Mutating a nanobody against a bacterial MarR family regulator

The starting design is a nanobody that lies across a largely helical face of its target, a bacterial transcriptional regulator of the MarR family. Nothing here was tested at the bench: the structures and all effects on binding are computed.

Target: MTNDEIPEDVKRLISDRIDSVAQLEAIVLLHASPEQEWRLETVASRLYVSPRDATELLAILRQRGLLVASGDTEVVYRYGPSSDELARTVDRLVETYKQRLIPITKLIHSKPSRNVQRFADAFIMRRDG

Starting nanobody: QVQLQESGGGLVQPGGSLRLSCSASGSGSRFGPMGWYRQALGKQRELVANINITGISYYIDSVKGRFTISRDNAKNMVYLQMNSLKPEDTAVYFCNAQLYRSVTSGEIDDYWGQGTQVTVSS

Co-folded model of the target and the binder:
Amino acid sequence: MTNDEIPEDVKRLISDRIDSVAQLEAIVLLHASPEQEWRLETVASRLYVSPRDATELLAILRQRGLLVASGDTEVVYRYGPSSDELARTVDRLVETYKQRLIPITKLIHSKPSRNVQRFADAFIMRRDG
Amino acid sequence: QVQLQESGGGLVQPGGSLRLSCSASGSGSRFGPMGWYRQALGKQRELVANINITGISYYIDSVKGRFTISRDNAKNMVYLQMNSLKPEDTAVYFCNAQLYRSVTSGEIDDYWGQGTQVTVSS
Repeated sequence: MTNDEIPEDVKRLISDRIDSVAQLEAIVLLHASPEQEWRLETVASRLYVSPRDATELLAILRQRGLLVASGDTEVVYRYGPSSDELARTVDRLVETYKQRLIPITKLIHSKPSRNVQRFADAFIMRRDG
Repeated sequence: QVQLQESGGGLVQPGGSLRLSCSASGSGSRFGPMGWYRQALGKQRELVANINITGISYYIDSVKGRFTISRDNAKNMVYLQMNSLKPEDTAVYFCNAQLYRSVTSGEIDDYWGQGTQVTVSS
């Protein structure tokens, strides 16, 4: 793996399933302890995001097949890619990220905006002017 | 607005040590990856080290074993401990941080400090 290249399957994973650095950091966190079950508030604390942001973050990653949730009243989350192929690609993403942190984050930042549900985010940003 | 302020640069003899600090202020948002870059006179800015929110760090080969990056997320601080300094480490050192603005968007604000001079000479 060269310093200047990100593997094509990792690029595709980012394109398809990873929209923000916060999502990437959550994947990296859970991937590091794949058998650990995490409560929402613990994830929020480790990532230094609000509980509301952690809720949204984890819901997105669950919907995209990158983690699983269990429990009714007390929901817990753990690393759980939906297929072996996805699991291998996430392994490569995590290793690539550890060695090429800035190129990976720049790749995420270069994606077109996908503001499909949070139209209030654009409103908040424009009203602060 | 987010502002990054470096400190800790200076003049030091070869083999000496310096500790750079960078404080990030001005936003209610939390920072993701942070790092240190340097630019020697007449050269392009280069990565020195970076660190993610949970403490995973990366170093370029020329500083491995001599430099240590760390962060204090409660204070929004990032540090670079530089030991066994060499004349080739002489450069302006810049702090960089990427801001968590939205958990659903790839839009990023990349923030840079003004730089702090490190000079290693006899």

Residues are numbered sequentially along each chain, not by an antibody scheme. Mutated residues always belong to the binder, and the residues they contact belong to the target.

All three binding loops take part. CDR1 touches the target's Val21, Tyr48 and Leu101. CDR2 spans target Glu25, Leu47, Tyr48 and the stretch from Tyr97 to Leu101. CDR3 hydrogen-bonds through its backbone to target Asp19, Ser20 and Gln23, and reaches Glu56, Ile60 and His109. This design is the first running best, and each variant is built on and compared with the running best of the moment.

1. Thr54→Leu and Gly106→Asn. In CDR2, Thr54 only grazes Leu29 and Arg46; in CDR3, Gly106 makes a backbone hydrogen bond with Asp19. The pair is predicted to improve binding and becomes the running best. Leu54 packs against Glu25, Val28 and Leu29, while Asn106 keeps the Asp19 bond and adds bonds to the backbone of target Ile108, His109 and Lys111. Leucine plausibly covers a greasy patch and the amide satisfies exposed backbone, though their contributions cannot be separated.

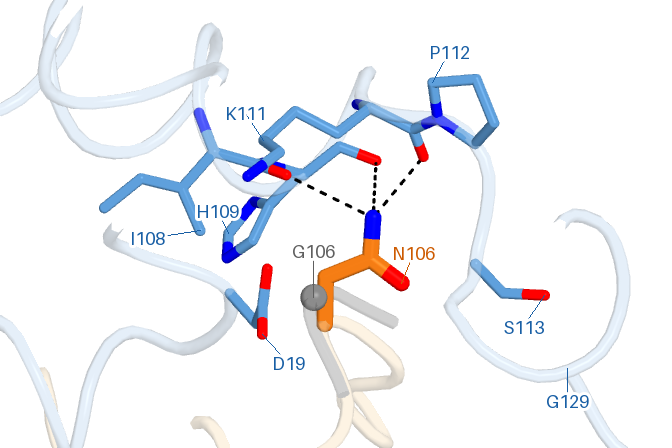
Gly106→Asn, with the old residue in gray, the new in orange and target residues, including Asp19, Ile108, His109 and Lys111, in blue. In every panel, a dashed line is a polar contact in that particular model; the description keeps to bonds found in a majority of the models.

2. Leu54→Ile and Thr104→Trp. Leu54 rests on Glu25, Val28 and Leu29, and CDR3's Thr104 on Glu56 and Ile60. The result is a large predicted loss. Ile54 no longer reaches Leu29, and binder Tyr100 loses its hold on target Ala22 and Glu25. Trp104 adds a hydrogen bond to Glu56 and contact with Arg118, but its bulk may shift the loop. Either mutation could be responsible.

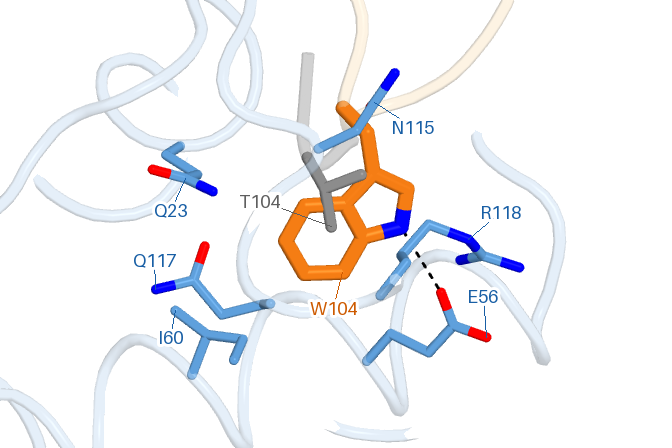
Thr104→Trp beside target Glu56, Ile60 and Arg118.

3. Ile51→Leu and Tyr58→Ser, both in CDR2. Ile51 has no lasting contact with the target, and Tyr58 leans on Ile102. Predicted binding is essentially unchanged, so the running best stands. Leu51 also stays clear, and Ser58 merely brushes Leu101 and Ile102, suggesting that the aromatic ring contributes little.

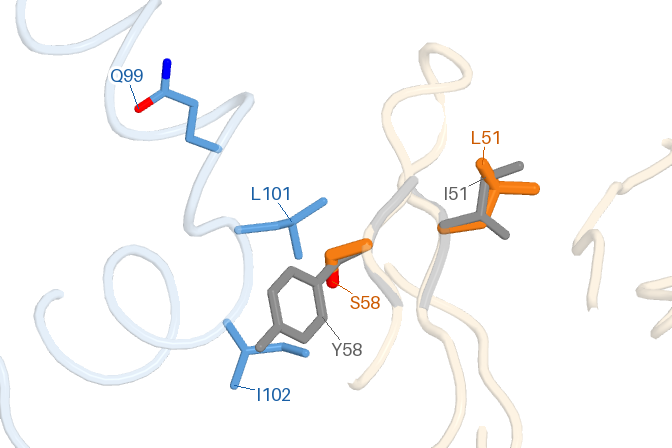
Tyr58→Ser and Ile51→Leu, with target Gln99, Leu101 and Ile102.

4. Ile53→Ser and Ser57→Leu. In CDR2, Ile53 packs against Glu25 and Tyr48, while Ser57 scarcely meets Lys98. This variant is predicted to destabilize the complex severely. Ser53 hydrogen-bonds to Glu25 but gives up the packing, and Leu57 finds no steady partner. Uncovering Tyr48 is a likely cost, although an effect of Leu57 on the loop cannot be excluded.

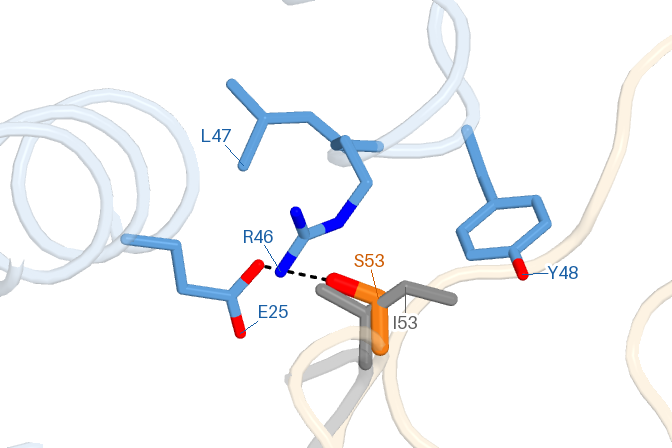
Ile53→Ser near target Glu25, Leu47 and Tyr48.

5. Tyr58→Glu and Ile108→Ala. Tyr58 contacts Ile102, and the binder's Ile108, in CDR3, contacts His109. Together the mutations give a predicted gain, and both are carried forward. Glu58 lies against Arg100 and Leu101 and hydrogen-bonds to the backbone of Leu101 and Ile102; Ala108 touches His109 only lightly. A carboxylate suits exposed backbone NH groups beside an arginine, which may explain the gain, but the alanine could share the credit.

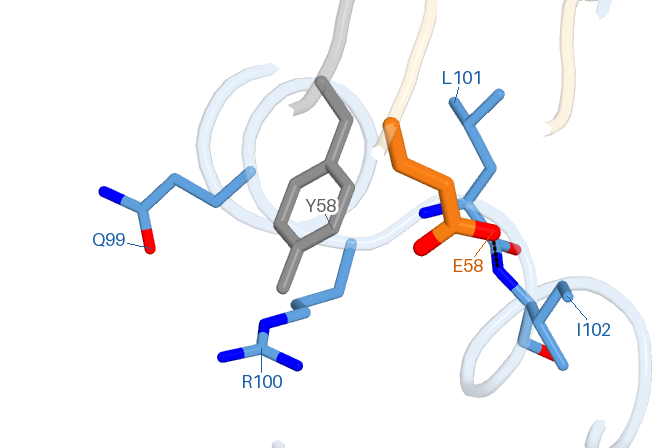
Tyr58→Glu with target Arg100, Leu101 and Ile102.

6. Leu54→Asn and Glu107→Tyr. Leu54 covers Glu25, Val28 and Leu29, whereas CDR3's Glu107 has no regular partner. The change is expected to hurt badly. Asn54 hydrogen-bonds to Glu25 but abandons Val28 and Leu29, and Tyr107 just skims Val116. Both replacements of Leu54 so far lose Leu29, which points to that hydrophobic contact, though each came with a second mutation.

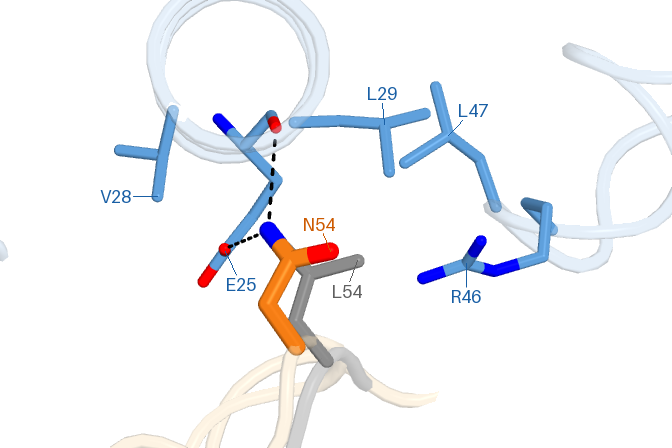
Leu54→Asn facing target Glu25, Val28 and Leu29.

7. Pro33→Leu and Asn52→Asp. In the running best, CDR1's Pro33 makes only glancing contact with Val21 and Glu25, and CDR2's Asn52 hydrogen-bonds to Tyr97. The variant is predicted to stabilize the complex and takes over as the running best. Leu33 reaches Leu101 and Thr105, probably filling space that proline left open. Asp52 keeps the Tyr97 bond and also packs against that residue. Either or both may be helping.

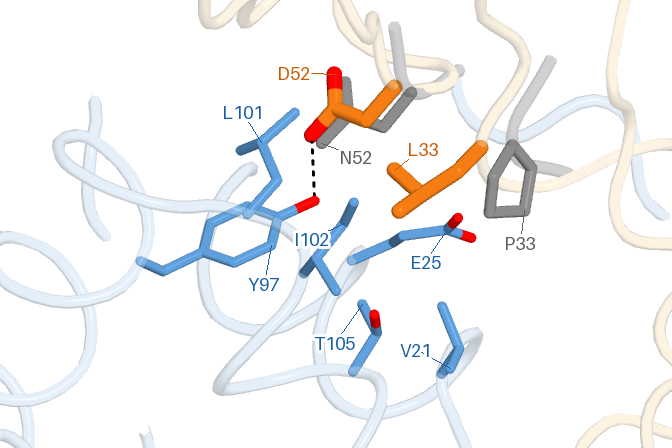
Asn52→Asp and Pro33→Leu, with target Tyr97, Leu101 and Thr105.

8. Thr104→Phe and Ser105→Thr. Thr104 now rests on Glu56, and its neighbor Ser105 grazes Asp19 and Ser20. No real change in binding is predicted, and neither is kept. Phe104 adds contact with Ile60, while Thr105 stays as peripheral as serine. Position 104 apparently has room for a ring, so bulk alone is a doubtful explanation for variant 2.

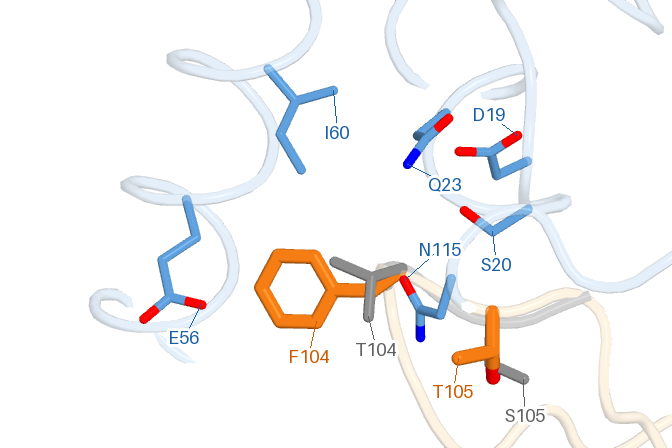
Thr104→Phe and Ser105→Thr, with target Asp19, Ser20, Glu56 and Ile60.

9. Asp52→Trp and Glu58→Val. Asp52 hydrogen-bonds to Tyr97; Glu58 lies against Arg100 and Leu101 and bonds to the latter's backbone. A steep predicted loss follows. Trp52 touches Val21, Glu25, Tyr97, Leu101 and Thr105, and Val58 retains Leu101, but both hydrogen bonds vanish and binder Leu33 loses target Thr105. The indole may crowd its neighbors: touching more residues need not mean fitting better.

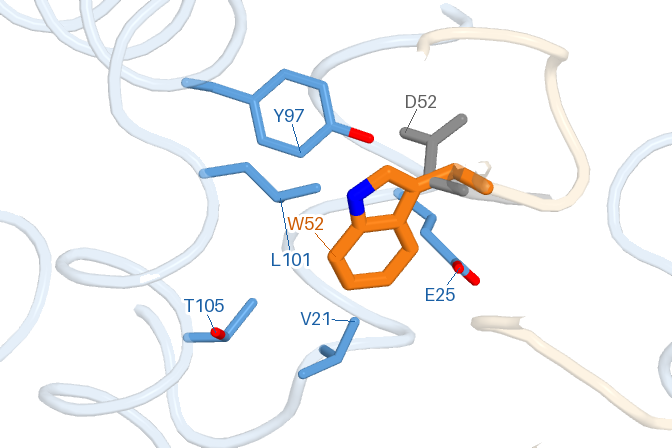
Asp52→Trp among target Val21, Glu25, Tyr97, Leu101 and Thr105.

10. Ile53→Val and Ile56→Leu. Ile53 contacts Glu25, Leu47 and Tyr48, and Ile56, further along CDR2, contacts Lys98. Predicted binding holds level, leaving the running best in place. Val53 loses Leu47 but keeps Glu25 and Tyr48, and Leu56 adds Tyr97. Unlike serine, valine seems to preserve the packing that matters at position 53.

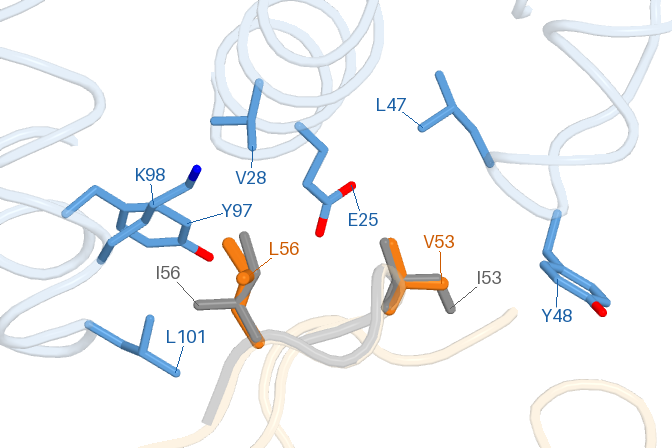
Ile56→Leu and Ile53→Val, with target Glu25, Tyr48, Tyr97 and Lys98.

11. Ile56→Leu and Thr104→Phe. The original residues sit against Lys98 and Glu56, respectively. The combination is expected neither to help nor to hurt, and is set aside. Leu56 again adds Tyr97, and Phe104 spreads over Asp53, Glu56, Leu57 and Ile60. Binder Val103 loses its backbone bond to target Gln23, which may offset the extra packing.

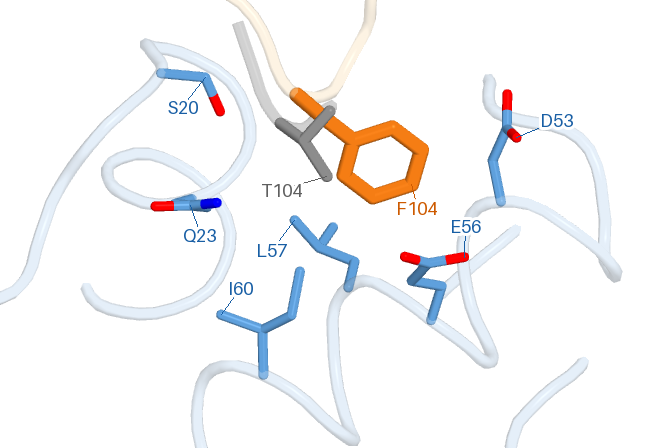
Thr104→Phe against target Asp53, Glu56, Leu57 and Ile60.

12. Glu58→Asp and Asn106→Ile. Glu58 engages Arg100 and Leu101, while Asn106 bonds to the backbone of Asp19, Ile108, His109 and Lys111. There is no clear predicted gain or loss, so neither is adopted. Asp58 keeps backbone bonding and forms a salt bridge with Arg100. Ile106 retains only the bond to Asp19, and packs against Asp19 and Lys111. The effects may cancel, or the asparagine's bonds may matter less than they appear to.

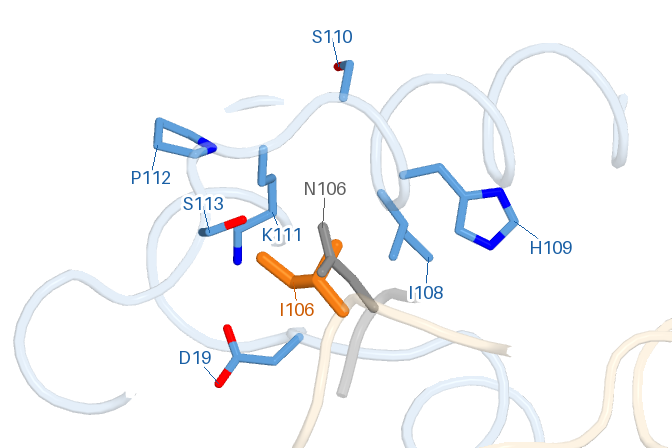
Asn106→Ile near target Asp19, Ile108, His109 and Lys111.

13. Arg30→Tyr and Thr104→Asn. CDR1's Arg30 forms a salt bridge with Glu25, bonds to the Leu47 backbone and packs against Tyr48; Thr104 touches Glu56. The predicted effect is negligible, and the running best remains. Tyr30 moves onto Val21, Ala22 and Val49, while Asn104 bonds to Gln23 and touches Ile60. These contacts may compensate for the lost salt bridge.

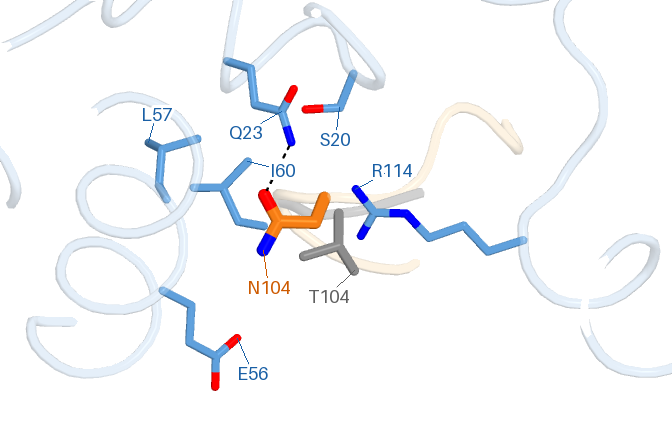
Thr104→Asn with target Gln23, Glu56 and Ile60.

14. Val103→Met and Asn106→Tyr. In CDR3, Val103 bonds through its backbone to Ser20 and Gln23 and packs against Ala22, Asp53 and Glu56. Asn106 links Asp19 to the backbone around His109. The pair is predicted to impair binding. Met103 keeps those contacts and adds Leu57; Tyr106 lies along the segment from Ile108 to Ser113 but bonds only to Asp19. Isoleucine shed the same bonds without a net predicted loss, so the bulk of either new residue may be the problem.

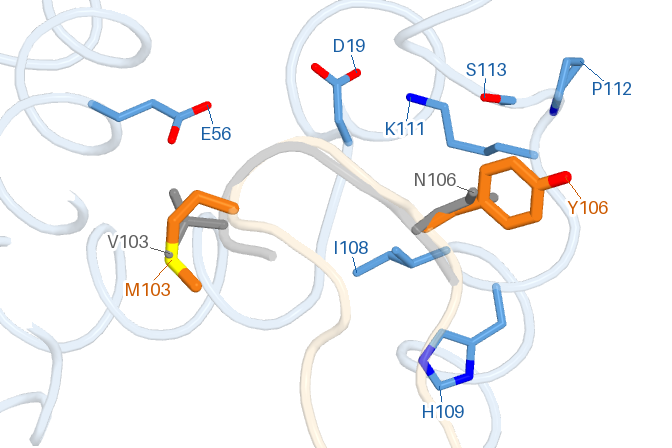
Asn106→Tyr and Val103→Met, with target Asp19, Glu56, His109 and Lys111.

15. Asp52→Asn and Ile53→Tyr. Asp52 bonds to and packs against Tyr97, and Ile53 sits among Glu25, Leu47 and Tyr48. Here the predicted loss is large. Asn52 keeps the hydrogen bond, Tyr53 touches Leu47 and Tyr48 but not Glu25, and binder Leu33 slips off target Thr105. Since earlier running bests carried Asn52, an oversized Tyr53 is the stronger suspect, though reversing the aspartate may also cost something.

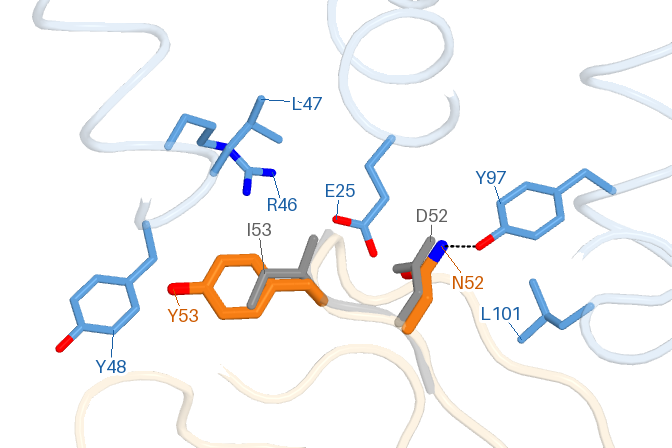
Ile53→Tyr and Asp52→Asn, with target Glu25, Leu47, Tyr48 and Tyr97.

16. Arg30→Gly and Ser105→Thr. Arg30 holds Glu25, Leu47 and Tyr48, while Ser105 lightly touches Asp19 and Ser20. Predicted binding stays about where it was, and neither mutation is retained. Gly30 makes a backbone hydrogen bond with Tyr48, and Thr105 remains marginal. Together with variant 13, this suggests that the arginine's salt bridge is dispensable.

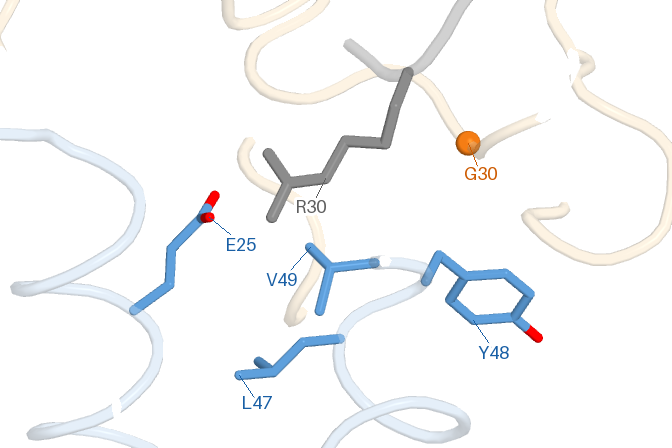
Arg30→Gly beside target Glu25, Leu47 and Tyr48.

The best design overall is variant 7, which carries Pro33→Leu, Asn52→Asp, Thr54→Leu, Tyr58→Glu, Gly106→Asn and Ile108→Ala. It is predicted to bind far better than the starting design, and its interface is modelled with confidence.

Final nanobody: QVQLQESGGGLVQPGGSLRLSCSASGSGSRFGLMGWYRQALGKQRELVANIDILGISEYIDSVKGRFTISRDNAKNMVYLQMNSLKPEDTAVYFCNAQLYRSVTSNEADDYWGQGTQVTVSS

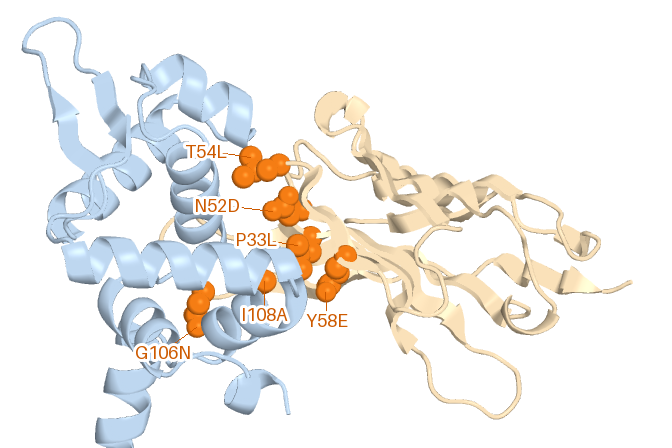
The whole final complex, with the target pale blue, the binder pale orange and side chains that differ from the start as orange spheres.

Because mutations came in pairs, what this target wants at any single position is an inference. The predictions favor a closely fitted CDR2: leucine at binder position 54 on target Val28 and Leu29, isoleucine or valine at 53 against target Glu25 and Tyr48, and a small hydrogen-bonding residue such as aspartate at 52 beside target Tyr97. They also favor leucine at binder 33 against target Leu101 and Thr105, and an acidic residue at 58 facing target Arg100 and the adjoining backbone.

In CDR3, the favored arrangement keeps the backbone bonds to target Asp19, Ser20 and Gln23, with valine at binder 103 and asparagine, or possibly isoleucine, at 106. Binder positions 30, 56, 104 and 105 accept some substitutions without predicted benefit, and alanine suffices at 108. The predictions argue against large aromatics at 52 and 53, and less clearly against tyrosine at 106 and tryptophan at 104. They also discourage shortening the reach of Leu54, or trading hydrophobic packing at 53 or 54 for a hydrogen bond to target Glu25.